# Designing a minibinder for an Emcibacter PAS domain-containing protein

Target, a PAS domain-containing protein from Emcibacter: MSNRIFNSDVKLDDIPVESLQTLFTYWNEIRGSRAMPARVDIEPARLASILPMLVLIDVESDPMRFKIRLMGSENVKVAGEDMTGRYIETLNSYDRLYENLTWLVDNRLPYLACGTVDWRAKNYMSYHTLGLPLSDNDRDVNMILFGFYYFFNNAAGNGGPQQI

Starting binder: MSLKKIILFERFVQYLFKYPELFKKGESIESFIKRMFVKFLVEEKGFTKEEAEKFLKENEDSIIKFALRYLLNWLDEDQLMKFLNKNK

A model of the two together, with the target as the first chain:
Amino acid sequence: MSNRIFNSDVKLDDIPVESLQTLFTYWNEIRGSRAMPARVDIEPARLASILPMLVLIDVESDPMRFKIRLMGSENVKVAGEDMTGRYIETLNSYDRLYENLTWLVDNRLPYLACGTVDWRAKNYMSYHTLGLPLSDNDRDVNMILFGFYYFFNNAAGNGGPQQI
Amino acid sequence: MSLKKIILFERFVQYLFKYPELFKKGESIESFIKRMFVKFLVEEKGFTKEEAEKFLKENEDSIIKFALRYLLNWLDEDQLMKFLNKNK
Repeated sequence: MSNRIFNSDVKLDDIPVESLQTLFTYWNEIRGSRAMPARVDIEPARLASILPMLVLIDVESDPMRFKIRLMGSENVKVAGEDMTGRYIETLNSYDRLYENLTWLVDNRLPYLACGTVDWRAKNYMSYHTLGLPLSDNDRDVNMILFGFYYFFNNAAGNGGPQQI
Repeated sequence: MSLKKIILFERFVQYLFKYPELFKKGESIESFIKRMFVKFLVEEKGFTKEEAEKFLKENEDSIIKFALRYLLNWLDEDQLMKFLNKNK
């Protein structure tokens, strides 16, 4: 049985991985006093080193839908396919992800989560993910920037970074 | 597109973001992508210039489409031009 954690009150010290701490710090820097930064506030050079771990999600309204806009190569490797252009509801077992994304949109707040995926036979992969809302008008979430960090666990718990 | 090609093209996009100052005044984005892809293959992937130019010719549409997707999915046109001109 995998432990899944959803943290809706993200503090820098709760983030166990330096790359995701850097992403969270940057998101706070560019938003300034606003609730959320806009996509145009992002300087891509500041994120270039972690680009393989990033996912961008478009948020559509009326009805609310989530579409993968861009999927970094480490996420493609783990998923086994490039899912760019797919809606979240077309994914297997999407209901937990849909709940998390809906919460983020409704609250206009980041979240931190962890979970597992099957990788090969007895080995499975764990992840930490940081979801960060973006808004062009500081009110309506229109895009979500995700950072992922993958690490292996095995039956002996011989993995990478600790769980949140 | 194969995972190997996706990884290669993504590394090229990362290379592009390191060297915006190499964008030439009056150059098209497409010309910049093509020129920098040859440079990337030579400097980072061990190609000769002739090999890199051949690889570009064989993959031209896919690398331009891939690089533009990354650039225009992250940036609007104004932000992209600011990025390319930031260090001039």

Every structure and binding outcome described here was predicted by computation, and none was measured.

## The binder's first helix

The first mutant was Gln14→Arg. Binder Gln14 lay against target Leu51 and hydrogen-bonded to the backbone of target Ala48. The mutant scored below the starting design and was dropped. Arginine kept the hydrogen bond but left Leu51, and binder Asn73 lost a backbone hydrogen bond to target Arg39. A longer, charged side chain may have suited this nonpolar surface less well.

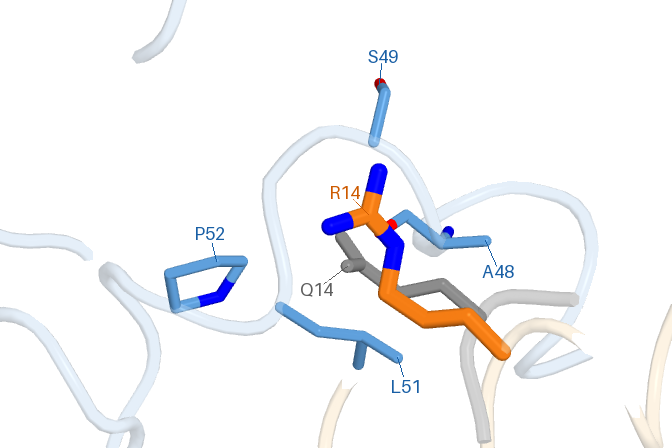
Gln14→Arg near target Ala48, Leu51 and Pro52, with the old side chain gray, the new one orange and target residues blue. In every panel, a dashed line is a polar contact in that particular model; the text goes by what most predictions agree on, which may be fewer bonds.

Phe17→Leu replaced a ring that rested on target Pro44, Ala45 and Ala48. It was predicted to be helpful, and this mutant became the parent sequence. Leucine touched Pro44 and Ala48, while several contacts elsewhere disappeared, including a salt bridge from binder Arg69 to target Asp82. The contacts did not explain the gain, though leucine may have fitted these small residues more easily.

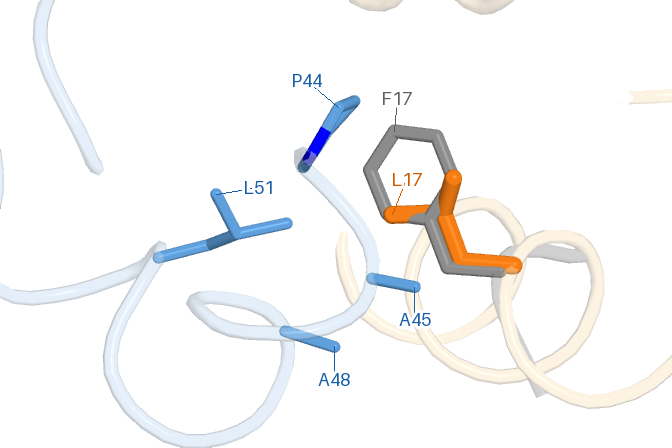
Phe17→Leu beside target Pro44, Ala45 and Ala48.

Leu3→Gln/Leu17→Phe restored that ring and altered binder Leu3, which packed against target Val76 and Lys77. The pair was far inferior by the score. Gln3 lost Val76 and only grazed Lys77, while Phe17 met Pro44 and Ala45. Since the starting design had Phe17 with a smaller penalty, lost hydrophobic packing at position 3 probably added to the damage.

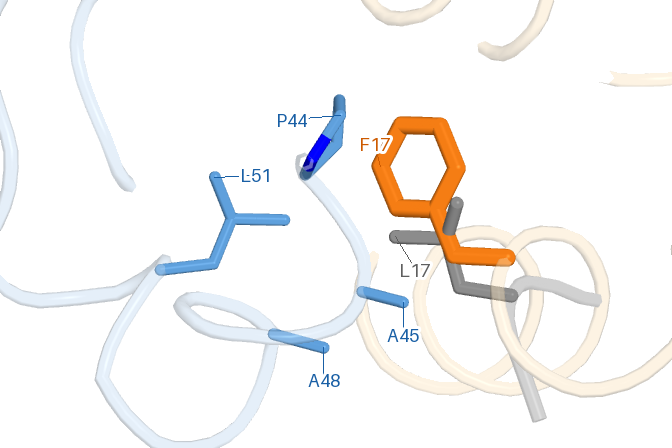
Leu17→Phe beside target Pro44, Ala45 and Ala48.

Leu3→His changed the same contact with target Val76 and Lys77 on its own. The result was a much poorer predicted binder than the parent sequence. Histidine kept Lys77 but lost Val76, suggesting that the valine needed an aliphatic partner. As in the previous mutant, binder Leu72 also lost a backbone hydrogen bond to target Arg39.

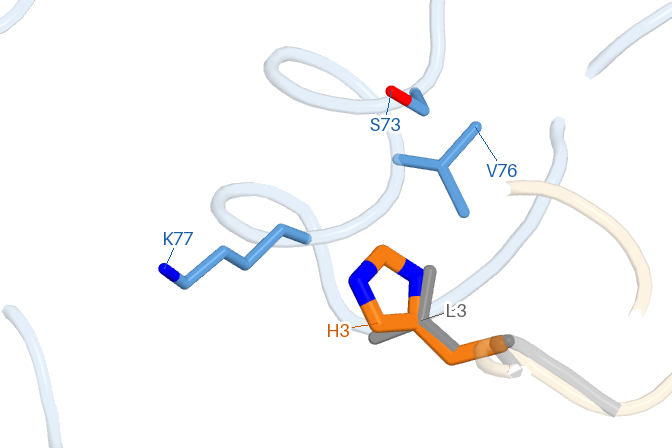
Leu3→His near target Ser73, Val76 and Lys77.

## Around the end of the binder's third helix

Asn73→Asp/Trp74→Arg altered two neighbors. Binder Asn73 hydrogen-bonded to target Arg69 and touched Leu70, while Trp74 sat in a target pocket lined by Ile42, Pro44, Leu47, Leu51, Leu54, Leu56 and Leu145. Together the changes were predicted to be severely damaging. Asp73 formed a salt bridge with target Arg69, but Arg74 retained only Pro44. Replacing a large ring with a charge at an oily pocket was the likely cause, although neither change was tested alone.

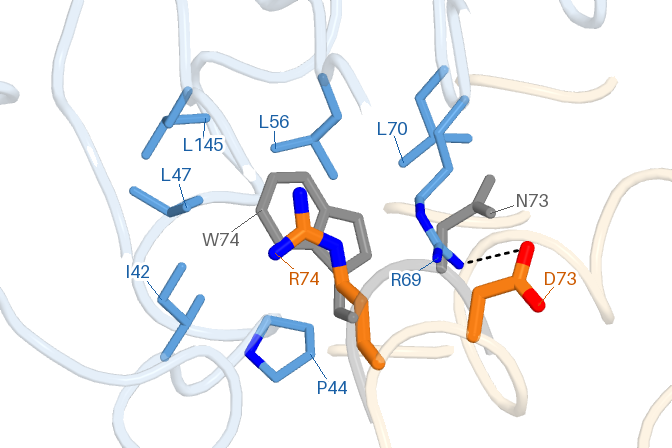
Asn73→Asp/Trp74→Arg with target Ile42, Pro44, Leu56, Arg69 and Leu70.

Arg69→Asn replaced a binder side chain that, in the parent sequence, only brushed target Arg69 and Thr84. The mutant scored above its parent and took its place. Asparagine made no lasting target contact, and binder Leu72 lost its bond to target Arg39, so no new interaction accounted for the gain. Removing a positive charge near the target's own arginine may have eased repulsion.

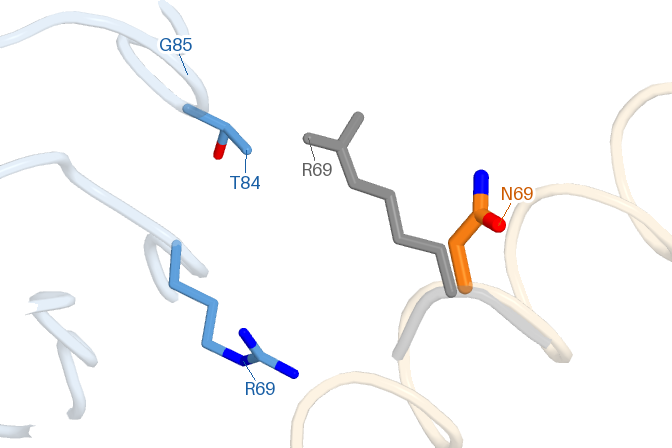
Binder Arg69→Asn near target Arg69, Thr84 and Gly85.

Lys82→Arg lay in the binder's fourth helix, where the lysine had no regular contact with the target. It was predicted to be harmless but brought no gain and was not kept. Arginine also stayed clear of the target and preserved the charge, presumably leaving the interface undisturbed.

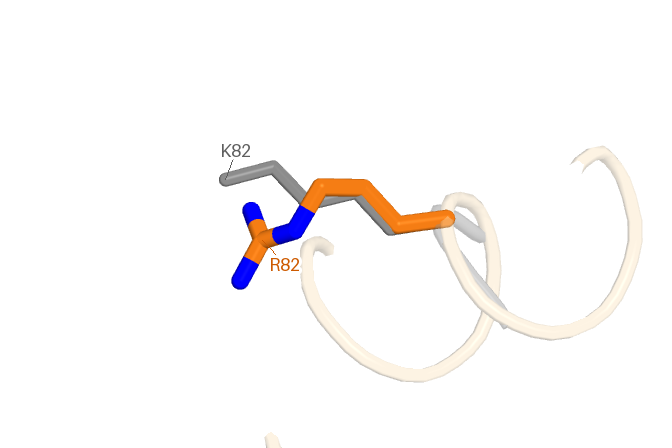
Lys82→Arg, with no target residue close enough to be drawn.

In Asn73→Ala/Leu75→Met, binder Asn73 had hydrogen-bonded to target Arg69 and packed against it and Leu70, while Leu75, in the following loop, touched target Pro44. This mutant was superior by the score and became the parent sequence. Ala73 kept the Leu70 contact and its backbone bond to Arg69, Met75 stayed on Pro44, and binder Leu72 gained a backbone bond to Arg69. The asparagine side chain thus seemed dispensable. A smaller residue may have let the helix end settle more favorably, but the gain could not be assigned to either change.

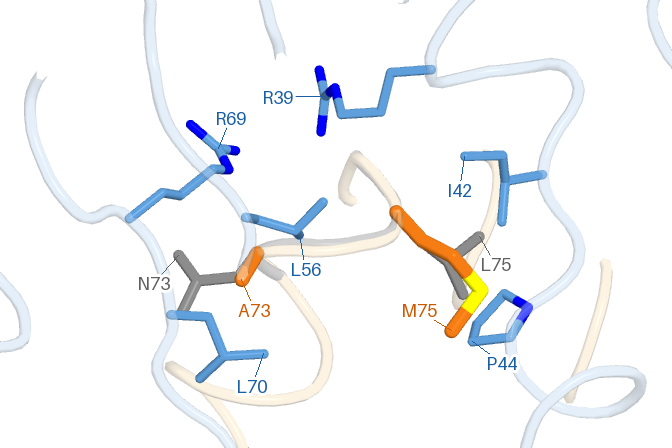
Asn73→Ala/Leu75→Met with target Pro44, Leu56, Arg69 and Leu70.

Leu72→His/Met75→Ile changed the binder residue with that new backbone bond and the one resting on target Pro44. The pair was predicted to be tolerated, without improvement, so the parent sequence stood. Both contacts survived, and binder Leu17 picked up target Ala48. Pro44 apparently accepted several hydrophobic shapes as a partner.

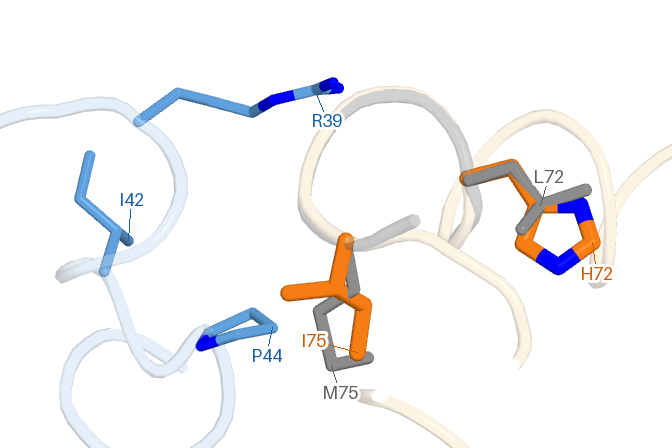
Leu72→His/Met75→Ile near target Arg39, Ile42 and Pro44.

Ala73→Ser added a hydroxyl where the binder's alanine touched target Leu70 and bonded through its backbone to target Arg69. It scored level with the parent sequence and was set aside. Serine reproduced both contacts, suggesting that either small residue could serve.

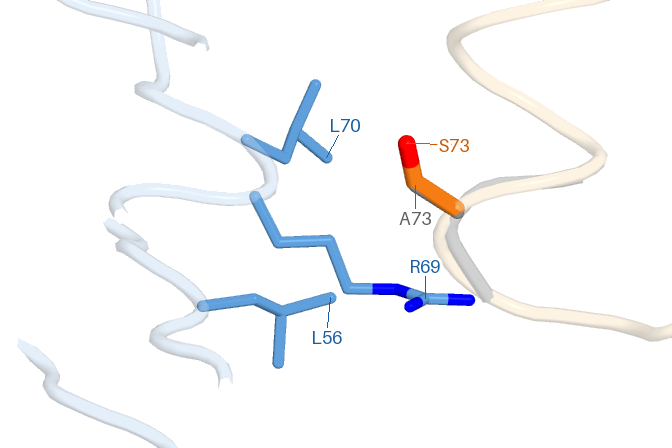
Ala73→Ser beside target Leu56, Arg69 and Leu70.

## The Val76 patch of the target

Leu3→Ile/Lys49→Arg combined a change at the contact with target Val76 and Lys77 with one at binder Lys49, which had no stable target partner. The mutant was about equal by the score and was not adopted. Ile3 held Val76 and traded Lys77 for target Gly80, while binder Ile7 took up Lys77. Arg49 remained off the interface. Unlike glutamine and histidine, isoleucine preserved aliphatic packing on Val76, which probably explained the tolerance.

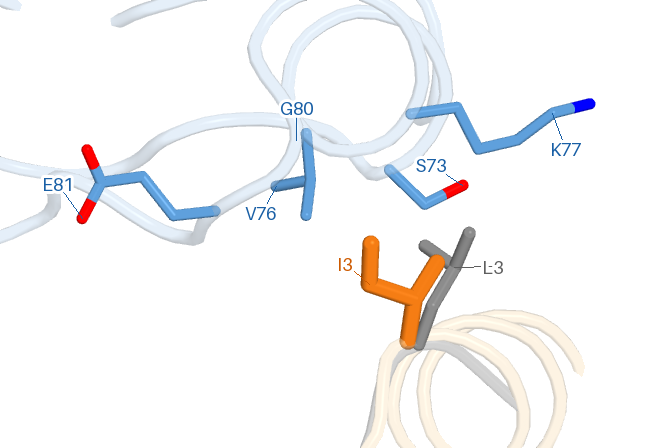
Leu3→Ile near target Val76, Lys77 and Gly80.

## The target's Arg69 and hydrophobic pocket

Leu72→Gly removed the side chain from a binder residue whose backbone hydrogen-bonded to target Arg69. The change was predicted to be neutral and was not carried forward. Glycine kept the bond, as expected for an interaction that needed only main-chain atoms.

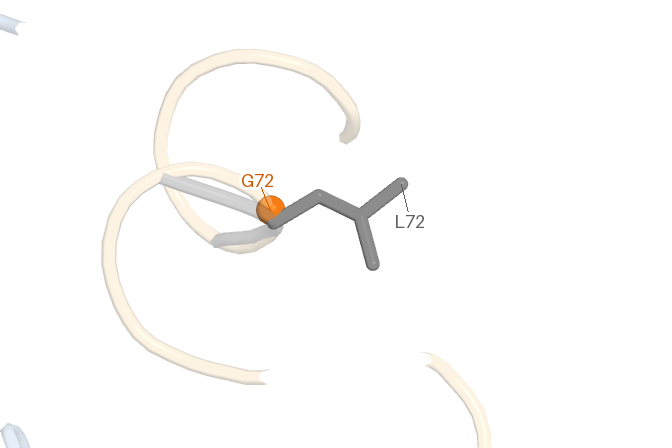
Leu72→Gly, with no target residue near enough to show.

Leu72→Glu put a negative charge at the same backbone contact. It too scored about the same as the parent sequence, which stayed in place. The bond persisted, but no salt bridge to target Arg69 appeared, so the side chain probably pointed away from the target.

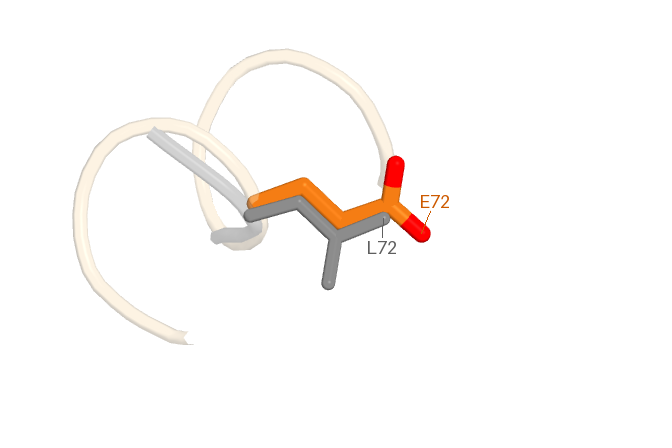
Leu72→Glu, shown without target residues because none was close enough.

Trp74→Tyr exchanged the binder ring that filled the target's hydrophobic pocket. The mutant was neither a better nor a poorer predicted binder and was not retained. Tyrosine kept target Ile42, Pro44, Leu51, Leu56 and Leu70 but lost Leu47, Leu54 and Leu145. Its backbone bonded to target Arg39, and binder Ile6 reached target Ser73. A smaller aromatic ring seemed sufficient, perhaps helped by these added contacts.

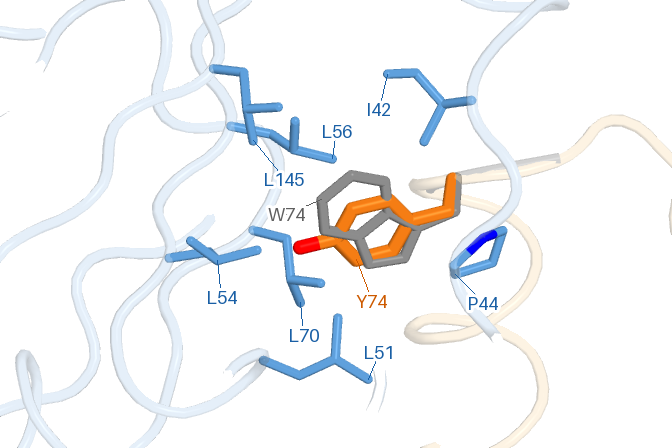
Trp74→Tyr among target Ile42, Pro44, Leu51, Leu54, Leu56, Leu70 and Leu145.

## Away from the interface

Ile29→Val/Lys49→Arg altered residues in the binder's second and third helices, neither in sustained contact with the target. The pair was predicted to be harmless, with no advantage, and the parent sequence remained. The replacements made no steady target contacts either, and both were probably too conservative to disturb the fold.

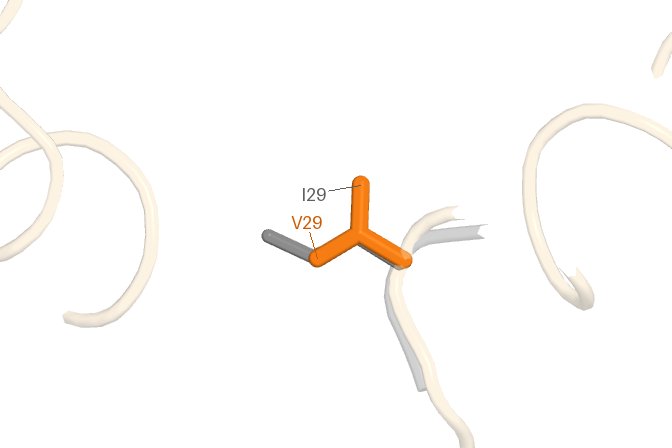
Ile29→Val, with no target residue within drawing range.

## What the target asks of a binder

The best design carried Phe17→Leu/Arg69→Asn/Asn73→Ala/Leu75→Met. It scored far above the starting design, and its interface was predicted with confidence.

Final binder: MSLKKIILFERFVQYLLKYPELFKKGESIESFIKRMFVKFLVEEKGFTKEEAEKFLKENEDSIIKFALNYLLAWMDEDQLMKFLNKNK

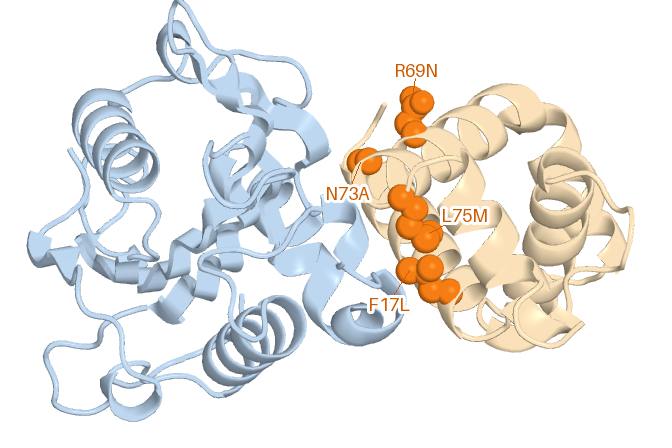
The final complex, with the target pale blue, the binder pale orange and side chains that differ from the start as orange spheres.

The predictions favored an aromatic ring, tryptophan or tyrosine, at binder position 74 in the hydrophobic pocket, and leucine or isoleucine at position 3 against target Val76. Beside target Pro44, they preferred leucine to phenylalanine at position 17 and accepted leucine, methionine or isoleucine at 75. Binder positions 72 and 73 held target Arg69 through their backbones: 72 tolerated very different side chains, and alanine or serine sufficed at 73.

Binder Gln14, bonded to the backbone of target Ala48, was preferred to arginine. Other binder residues supported the modelled interface but were never varied: Glu10 hydrogen-bonded to target Ser73, Tyr70 packed on target Leu51 and Leu70, Gln79 bonded to the backbone of target Val40, and Phe83 rested on target Ala45.

The predictions argued against polar residues at binder position 3, arginine at 14 or 69 and, on the evidence of a double change, a charge in the pocket at 74. They favored keeping the target's nonpolar patches covered, and a new salt bridge did not make up for leaving one exposed.